# Side-chain replacements in a minibinder against a TH1 domain-containing protein

The target is a TH1 domain-containing protein from Mesangiospermae.

Target sequence: MKRRILVITDFALYLVDPDADILKRRIALAAVDKLCISKLSDNFFAIIVPTEYDCLMASTRKKEIVDVIIKAIKSTSEYEPQVASSKRFEYHAAAEVIKEVEFEEAEGGVKTRITHKAKS

Starting binder sequence: MKLTTLYLYVKIDGEKYRIKLTVADDGEIVDIRISKTDAEVSEKYYERLKNHGLPIRFLMIVKVKEQ

Co-folded model of the target and the binder:
């Protein structure tokens, strides 16, 4: 996991490397299909971008971030993105790389497992 | 095209940051520069963005899975 500064505007998400002072990624909000979360106490969420590739993020403020993204998309497009809730979901870590993230309640918190998934 | 430069001073996870934004008149961020700083933070930076009519809704630090 790498630290990034997330900037959300009415039109896009920006991920900036604060150490190298470089814009690492821009995701147009119009390209966001859905957001994937678990309802457990984990910090993870995924932004699903079918025209590019997906982005798995973690923050203790994930609910706030998800809410801001939804509101931004609704304000500019009248489209409400899906919020998929599951203890297990897939994401494209790169155009040709599919991963699965899985969340399990255990004593002491939520266990998170990320595995490479074969293409079908 | 006219560019506007804005400076935000924020504290995230106990660290202070100076964020320099270069924004086009259509609201696109064309450059972002971020560095650690000892400067004082101000909660009124969000109001300054709204007063300049810029479409920035939120910023924070996240962790991203790169693979």
């Amino acid at each position: 996991m790498k630290r990034r500064i997330l900037v959300i505007t009415d039109f896009a998400l920006y991920l900036v490397d604060p150490d190298a002072d470089i814009l690492k990624r821009r995701i147009a909000l119009a390209a966001v299909d859905k957001l994937c979360i678990s309802k457990l106490s984990d910090n993870f969420f995924a932004i699903i971008v079918p025209t590019e590739y997906d982005c798995l993020m973690a923050s203790t403020r994930k609910k706030e971030i998800v809410d801001v993204i939804i509101k931004a998309i609704k304000s500019t497009s009248e489209y409400e993105p899906q919020v998929a809730s599951s203890k297990r979901f897939e994401y494209h870590a790169a155009a040709e790389v599919i991963k699965e993230v899985e969340f399990e309640e255990a004593e002491g918190g939520v266990k998170t497992r990320i595995t490479h998934k074969a293409k079908s | 095209m006219k560019l506007t430069t804005l400076y935000l001073y924020v504290k995230i996870d106990g660290e202070k940051y100076r964020i320099k934004l270069t924004v086009a008149d259509d609201g696109e961020i064309v450059d972002i520069r971020i560095s650690k700083t000892d400067a004082e933070v101000s909660e009124k930076y969000y109001e300054r963005l709204k007063n300049h009519g810029l479409p920035i809704r939120f910023l924070m630090i996240v962790k991203v899975k790169e693979q």

All structures and binding effects described here, however plausible, are computed predictions rather than measurements.

## I34F

Following I34F, in the binder's third strand, the target is predicted to be bound about as well as by the starting design, which remains the parent. Like isoleucine, phenylalanine rests against target Ile5 and Val16, and the backbone hydrogen bond to target Asp21 persists. This hydrophobic patch seems to accept the ring, although a few contacts elsewhere lapse, including the hydrogen bond from binder Tyr17 to target Arg3.

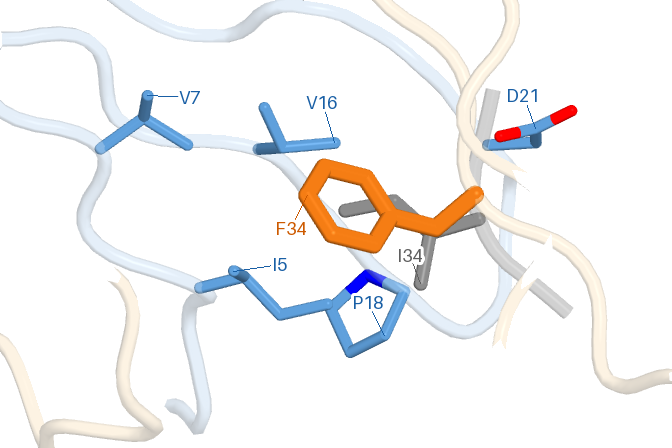
The I34F replacement, with the old side chain in gray, the new one in orange, and target Ile5, Val16, Asp21 and their neighbors in blue. Only one of the repeated predictions is pictured each time, with dashes for its possible hydrogen bonds; only those that persist from model to model count as bonds in the text.

## P55F

Mutant P55F, altered in the loop before the binder's fourth strand, is predicted to be affinity-enhancing. Proline lies against target Asp10 and Phe11 and shares a backbone hydrogen bond with Asp10, whereas phenylalanine only grazes target Ile8, Thr9 and Asp10. These sparser contacts do not explain the gain, though removing proline's ring may free the loop to settle more favorably. The mutant becomes the parent.

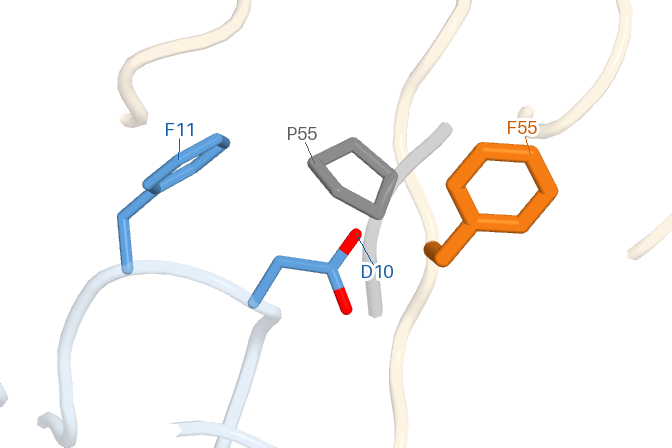
The P55F replacement beside target Asp10 and Phe11.

## E28Y

What E28Y does to predicted binding, relative to the parent, is essentially nothing. In a binder loop, Glu28 forms a salt bridge with target Arg26, and tyrosine instead leans against that arginine. Packing may compensate for the lost charge pair, or the position may simply contribute little. Glutamate is retained.

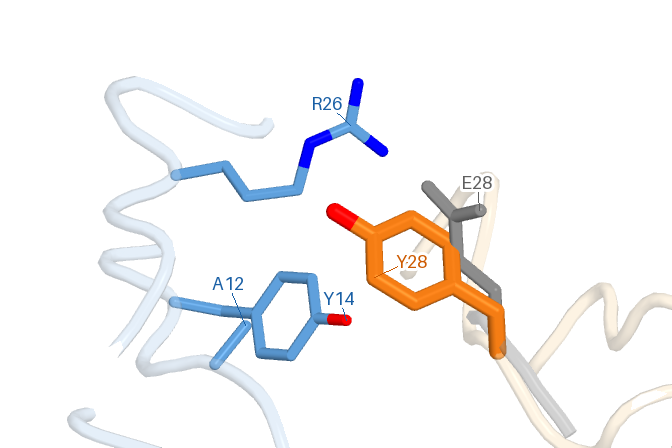
The E28Y replacement with target Ala12, Tyr14 and Arg26.

## Q67N

Modelled binding to the target, given Q67N, stays level. Glutamine at the binder's C-terminus touches target Ala94, while the shorter asparagine touches the adjacent Ala93. Both are neutral amides, and a chain end can probably move between such neighbors at little cost. The parent is unchanged.

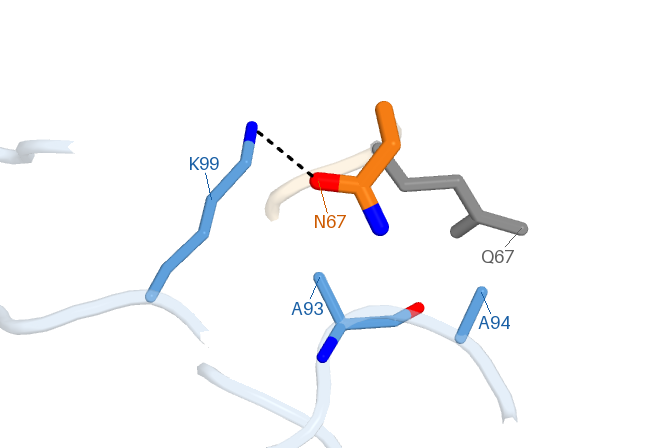
The Q67N replacement near target Ala93, Ala94 and Lys99.

## F55Q

The computed binding outlook for F55Q is likely neutral. Glutamine in this binder loop makes the same glancing approach to target Ile8, Thr9 and Asp10 as phenylalanine. Since a polar residue serves about as well as an aromatic one, the earlier gain probably reflects the removal of proline. The parent keeps Phe55.

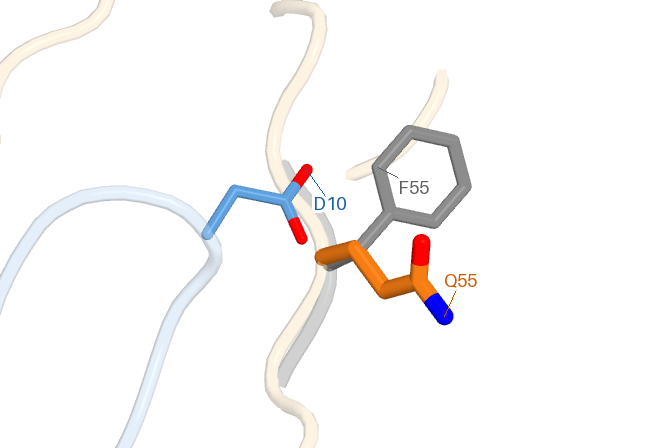
The F55Q replacement next to target Asp10.

## R33K

Following R33K, the target is expected to be held about as tightly as by the parent. Either residue, on the binder's third strand, lies against target Asp21. Lysine preserves a long, positively charged side chain beside this acidic residue, so arginine's guanidinium group appears unnecessary. The replacement is not carried forward.

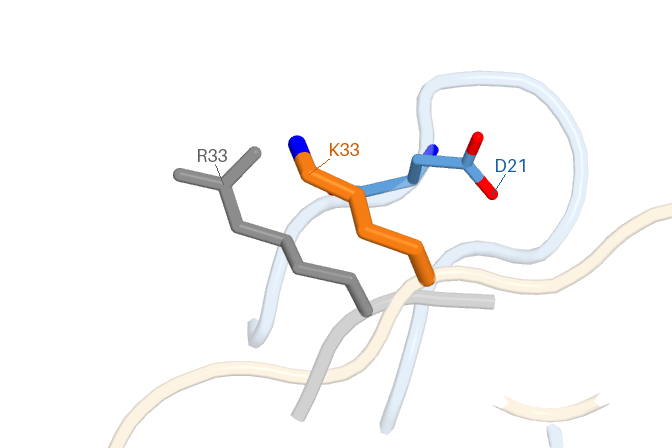
The R33K replacement alongside target Asp21.

## I29M

Mutant I29M is predicted to be affinity-lowering. In this binder loop, both residues pack against target Tyr14 and hydrogen-bond to it through the backbone. Elsewhere, binder Phe58 loses touch with target Leu6, while binder Ile32 and Val62 gain packing. The contacts give no clear cause, but branched isoleucine may sit against the aromatic ring more steadily than flexible methionine. The parent retains Ile29.

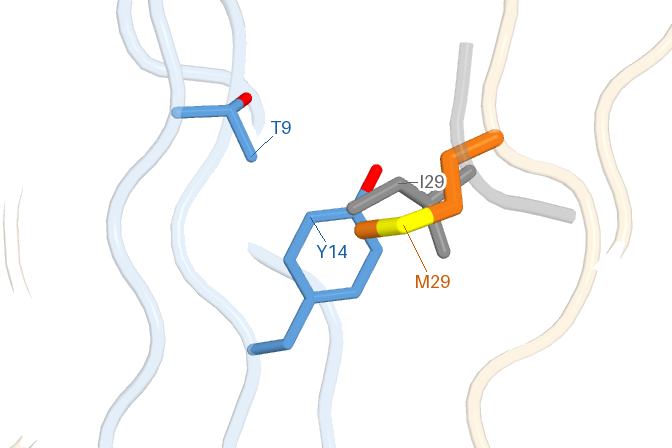
The I29M replacement with target Thr9 and Tyr14.

## F58L

The modelled effect of F58L on binding, relative to the parent, is to improve it. From the binder's fourth strand, phenylalanine reaches Leu6 and Ile8 on a target strand, Arg61 in a target loop, and Glu64, Ile65 and Val68 on a target helix. Leucine gives up Leu6 and Arg61 but keeps the rest, including the backbone hydrogen bond with Ile8.

Nearby, binder Met60 gains contact with target Ile65 and binder Val62 with target Arg4, while binder Leu59 leaves target Ile5 and Val7. A smaller aliphatic side chain may fit more comfortably between strand and helix. The parent is now P55F/F58L.

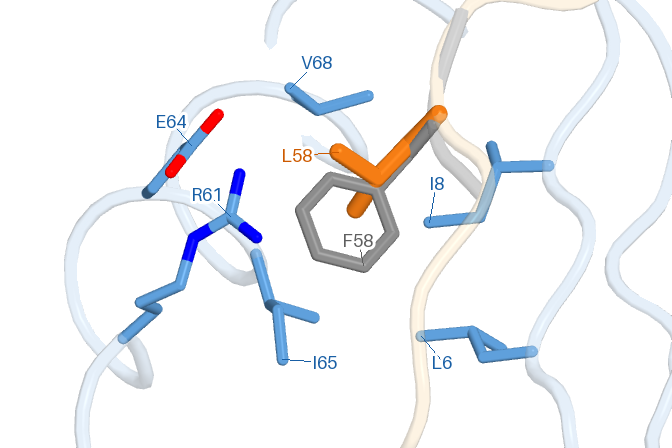
The F58L replacement among target Leu6, Ile8, Arg61, Glu64, Ile65 and Val68.

## I12E

With I12E, predicted binding to the target drops. Ile12, on the binder's first strand, packs against target Ile5, whereas glutamate abandons that contact and only brushes target Arg61. A carboxylate is costly to strip of water and probably suits this nonpolar site poorly. Binder Leu59 regains its packing on target Ile5 and Val7, apparently without making up the loss, and the parent stands.

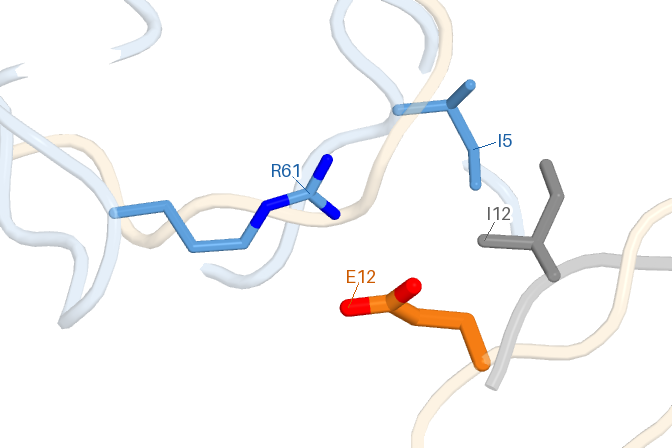
The I12E replacement with target Ile5 and Arg61.

## I56Y

For I56Y, the predicted binding outlook is likely negative. Ile56, just ahead of the binder's fourth strand, sits against target Val7. Tyrosine merely skims target Val7, Ile8 and Thr9, and neighboring binder Arg57 stops packing against target Asp10. The long, flat ring seems unable to reproduce the fit of a compact hydrophobic group, so isoleucine stays.

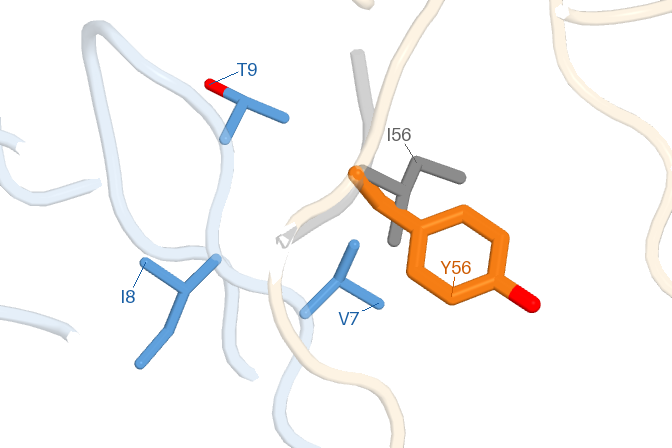
The I56Y replacement beside target Val7, Ile8 and Thr9.

## E28S

After E28S, the target is predicted to be bound as well as by the parent. Serine loses the salt bridge to target Arg26 and finds no lasting partner, while binder Ile32 picks up target Val7 and Leu23. Together with E28Y, this suggests that the charge pair adds little, as is common where water competes for both partners. The parent keeps Glu28.

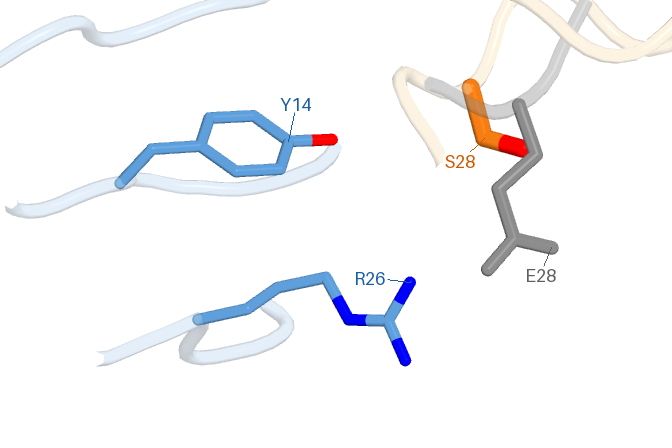
The E28S replacement near target Tyr14 and Arg26.

## V64A

Mutant V64A is computed to be affinity-preserving. Valine, at the end of the binder's fourth strand, contacts target Arg4, Leu15 and Met57. Alanine reaches only Leu15, and binder Lys65 and Glu66 also shed some packing. The backbone hydrogen bond with target Lys2 survives, however, which suggests that strand pairing matters more here than side-chain bulk. The replacement is not adopted.

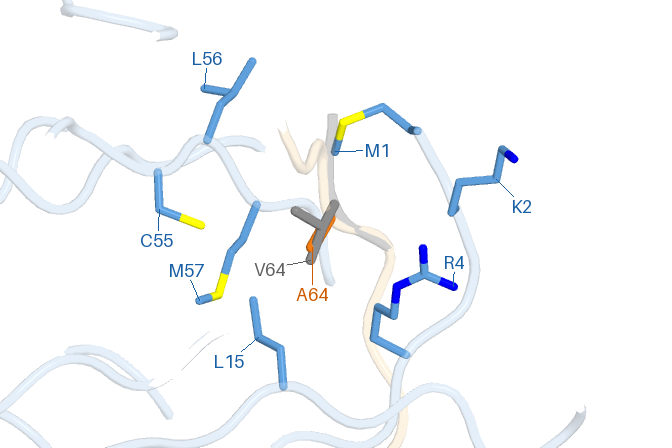
The V64A replacement among target residues including Lys2, Arg4, Leu15 and Met57.

## M60S

What M60S does to modelled binding is essentially nothing. Methionine, in the binder's fourth strand, lies against target Leu6, Arg61 and Ile65. Serine keeps the backbone pairing with Leu6 but packs only against Arg61, to which it also hydrogen-bonds. Binder Leu59 adds a backbone hydrogen bond to the same arginine, and binder Leu58 reaches target Leu6. These gains may offset the lost hydrophobic packing. Met60 remains in the parent.

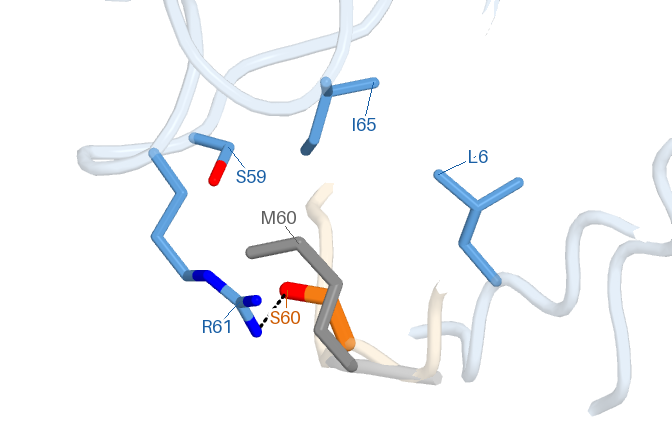
The M60S replacement with target Leu6, Ser59, Arg61 and Ile65.

## I12Y

Predicted binding, given I12Y, drops far below that of the parent. Like glutamate, tyrosine forfeits isoleucine's contact with target Ile5 and scarcely meets target Arg61. Charge therefore cannot be the only difficulty at this binder position, and a bulky, rigid ring with a polar tip probably fits the space poorly. The parent again keeps Ile12.

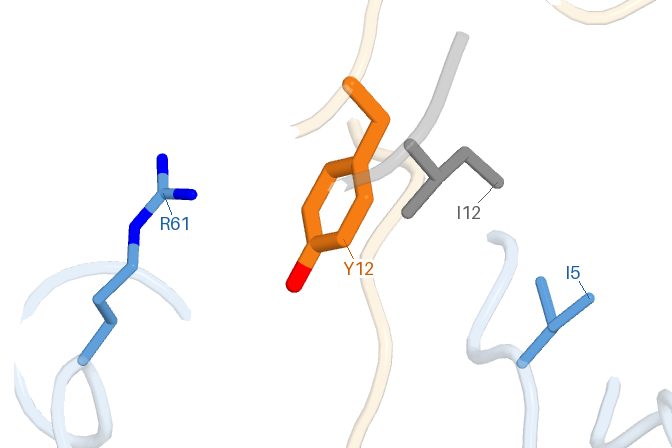
The I12Y replacement with target Ile5 and Arg61.

## I12M

The modelled binding outlook for I12M is likely neutral. Methionine preserves the packing against target Ile5 that glutamate and tyrosine both lose. Taken together, these mutants suggest that binder position 12 needs a nonpolar side chain able to fit against Ile5, whether branched or not. The parent is unchanged.

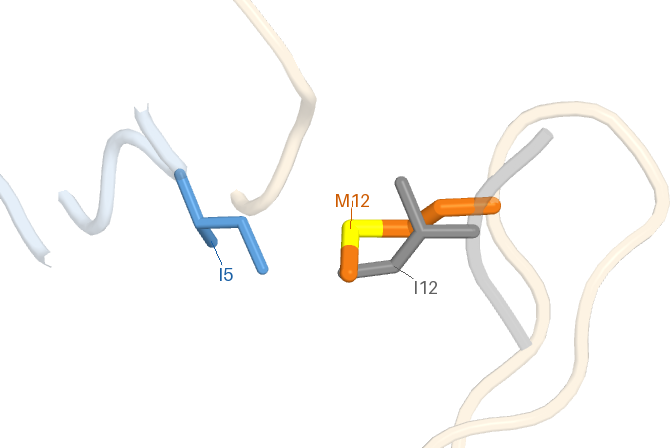
The I12M replacement next to target Ile5.

## E66A

Following E66A, the target is expected to be bound about as well as before. Glu66, in the binder's tail, touches target Lys2 and forms a salt bridge with target Arg4. Alanine loses the bridge and hardly reaches Lys2, while binder Gln67 gains a hydrogen bond and packing with target Tyr53. The bridge may be dispensable, or the tail may compensate by shifting. The parent retains Glu66.

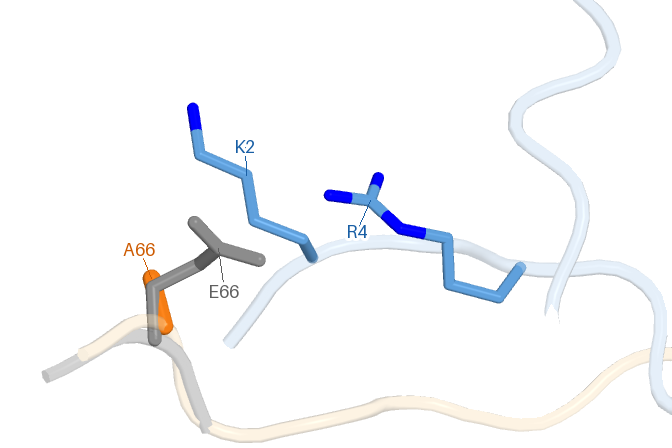
The E66A replacement beside target Lys2 and Arg4.

## I34A

Mutant I34A is predicted to be strongly affinity-enhancing. Alanine gives up isoleucine's contacts with target Ile5 and Val16, meets target Pro18 instead, and keeps the backbone hydrogen bond to target Asp21. Meanwhile, binder Ile32 gains packing against target Val7, and binder Ile61 against target Ile5.

A methyl group may let the surrounding strands settle more closely onto this hydrophobic surface. Because phenylalanine is neutral in the starting design, the inference is a particular benefit from a very small residue, with no steady penalty for added size. The replacement is carried forward.

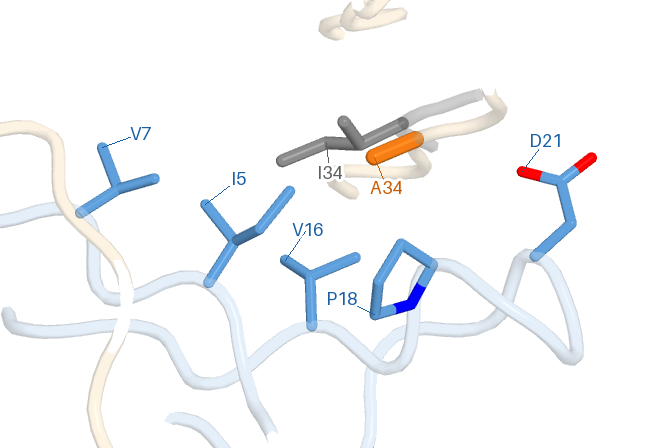
The I34A replacement with target Ile5, Val7, Val16, Pro18 and Asp21.

## I34A/P55F/F58L

The best design of the series combines I34A/P55F/F58L. It is predicted to bind far better than the starting design, and its interface is modelled with confidence.

Final binder sequence: MKLTTLYLYVKIDGEKYRIKLTVADDGEIVDIRASKTDAEVSEKYYERLKNHGLFIRLLMIVKVKEQ

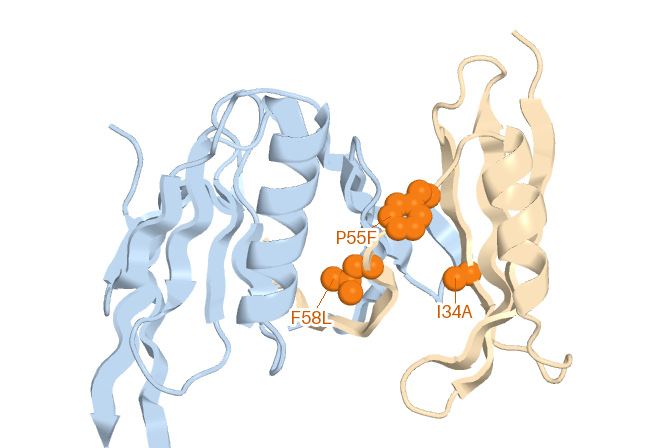
The whole final complex, with the target in pale blue, the binder in pale orange and the I34A/P55F/F58L side chains as orange spheres.

## What the target favors in a binder

The predictions favor a binder strand, Arg57 to Val64, whose backbone pairs with target Ile8, Leu6, Arg4 and Lys2. Binder Lys63 and Lys65 add backbone bonds to target Ala58 and Leu56, and binder Arg57, untested here, forms a salt bridge with target Asp10. Within this strand, leucine is preferred to phenylalanine at position 58, facing the target helix.

Around the strand, the models favor well-fitted nonpolar side chains on the binder: isoleucine or methionine at 12 against target Ile5, isoleucine at 29 against target Tyr14, isoleucine at 56 against target Val7, and especially alanine at 34 beside target Pro18. Phenylalanine and glutamine serve about equally at binder position 55. Binder positions 28, 33, 60, 64, 66 and 67 each tolerate the replacements tried, even where a salt bridge is lost.

For predicted affinity, the residues to avoid in the binder are proline at 55, methionine at 29, tyrosine at 56, and glutamate or, above all, tyrosine at 12.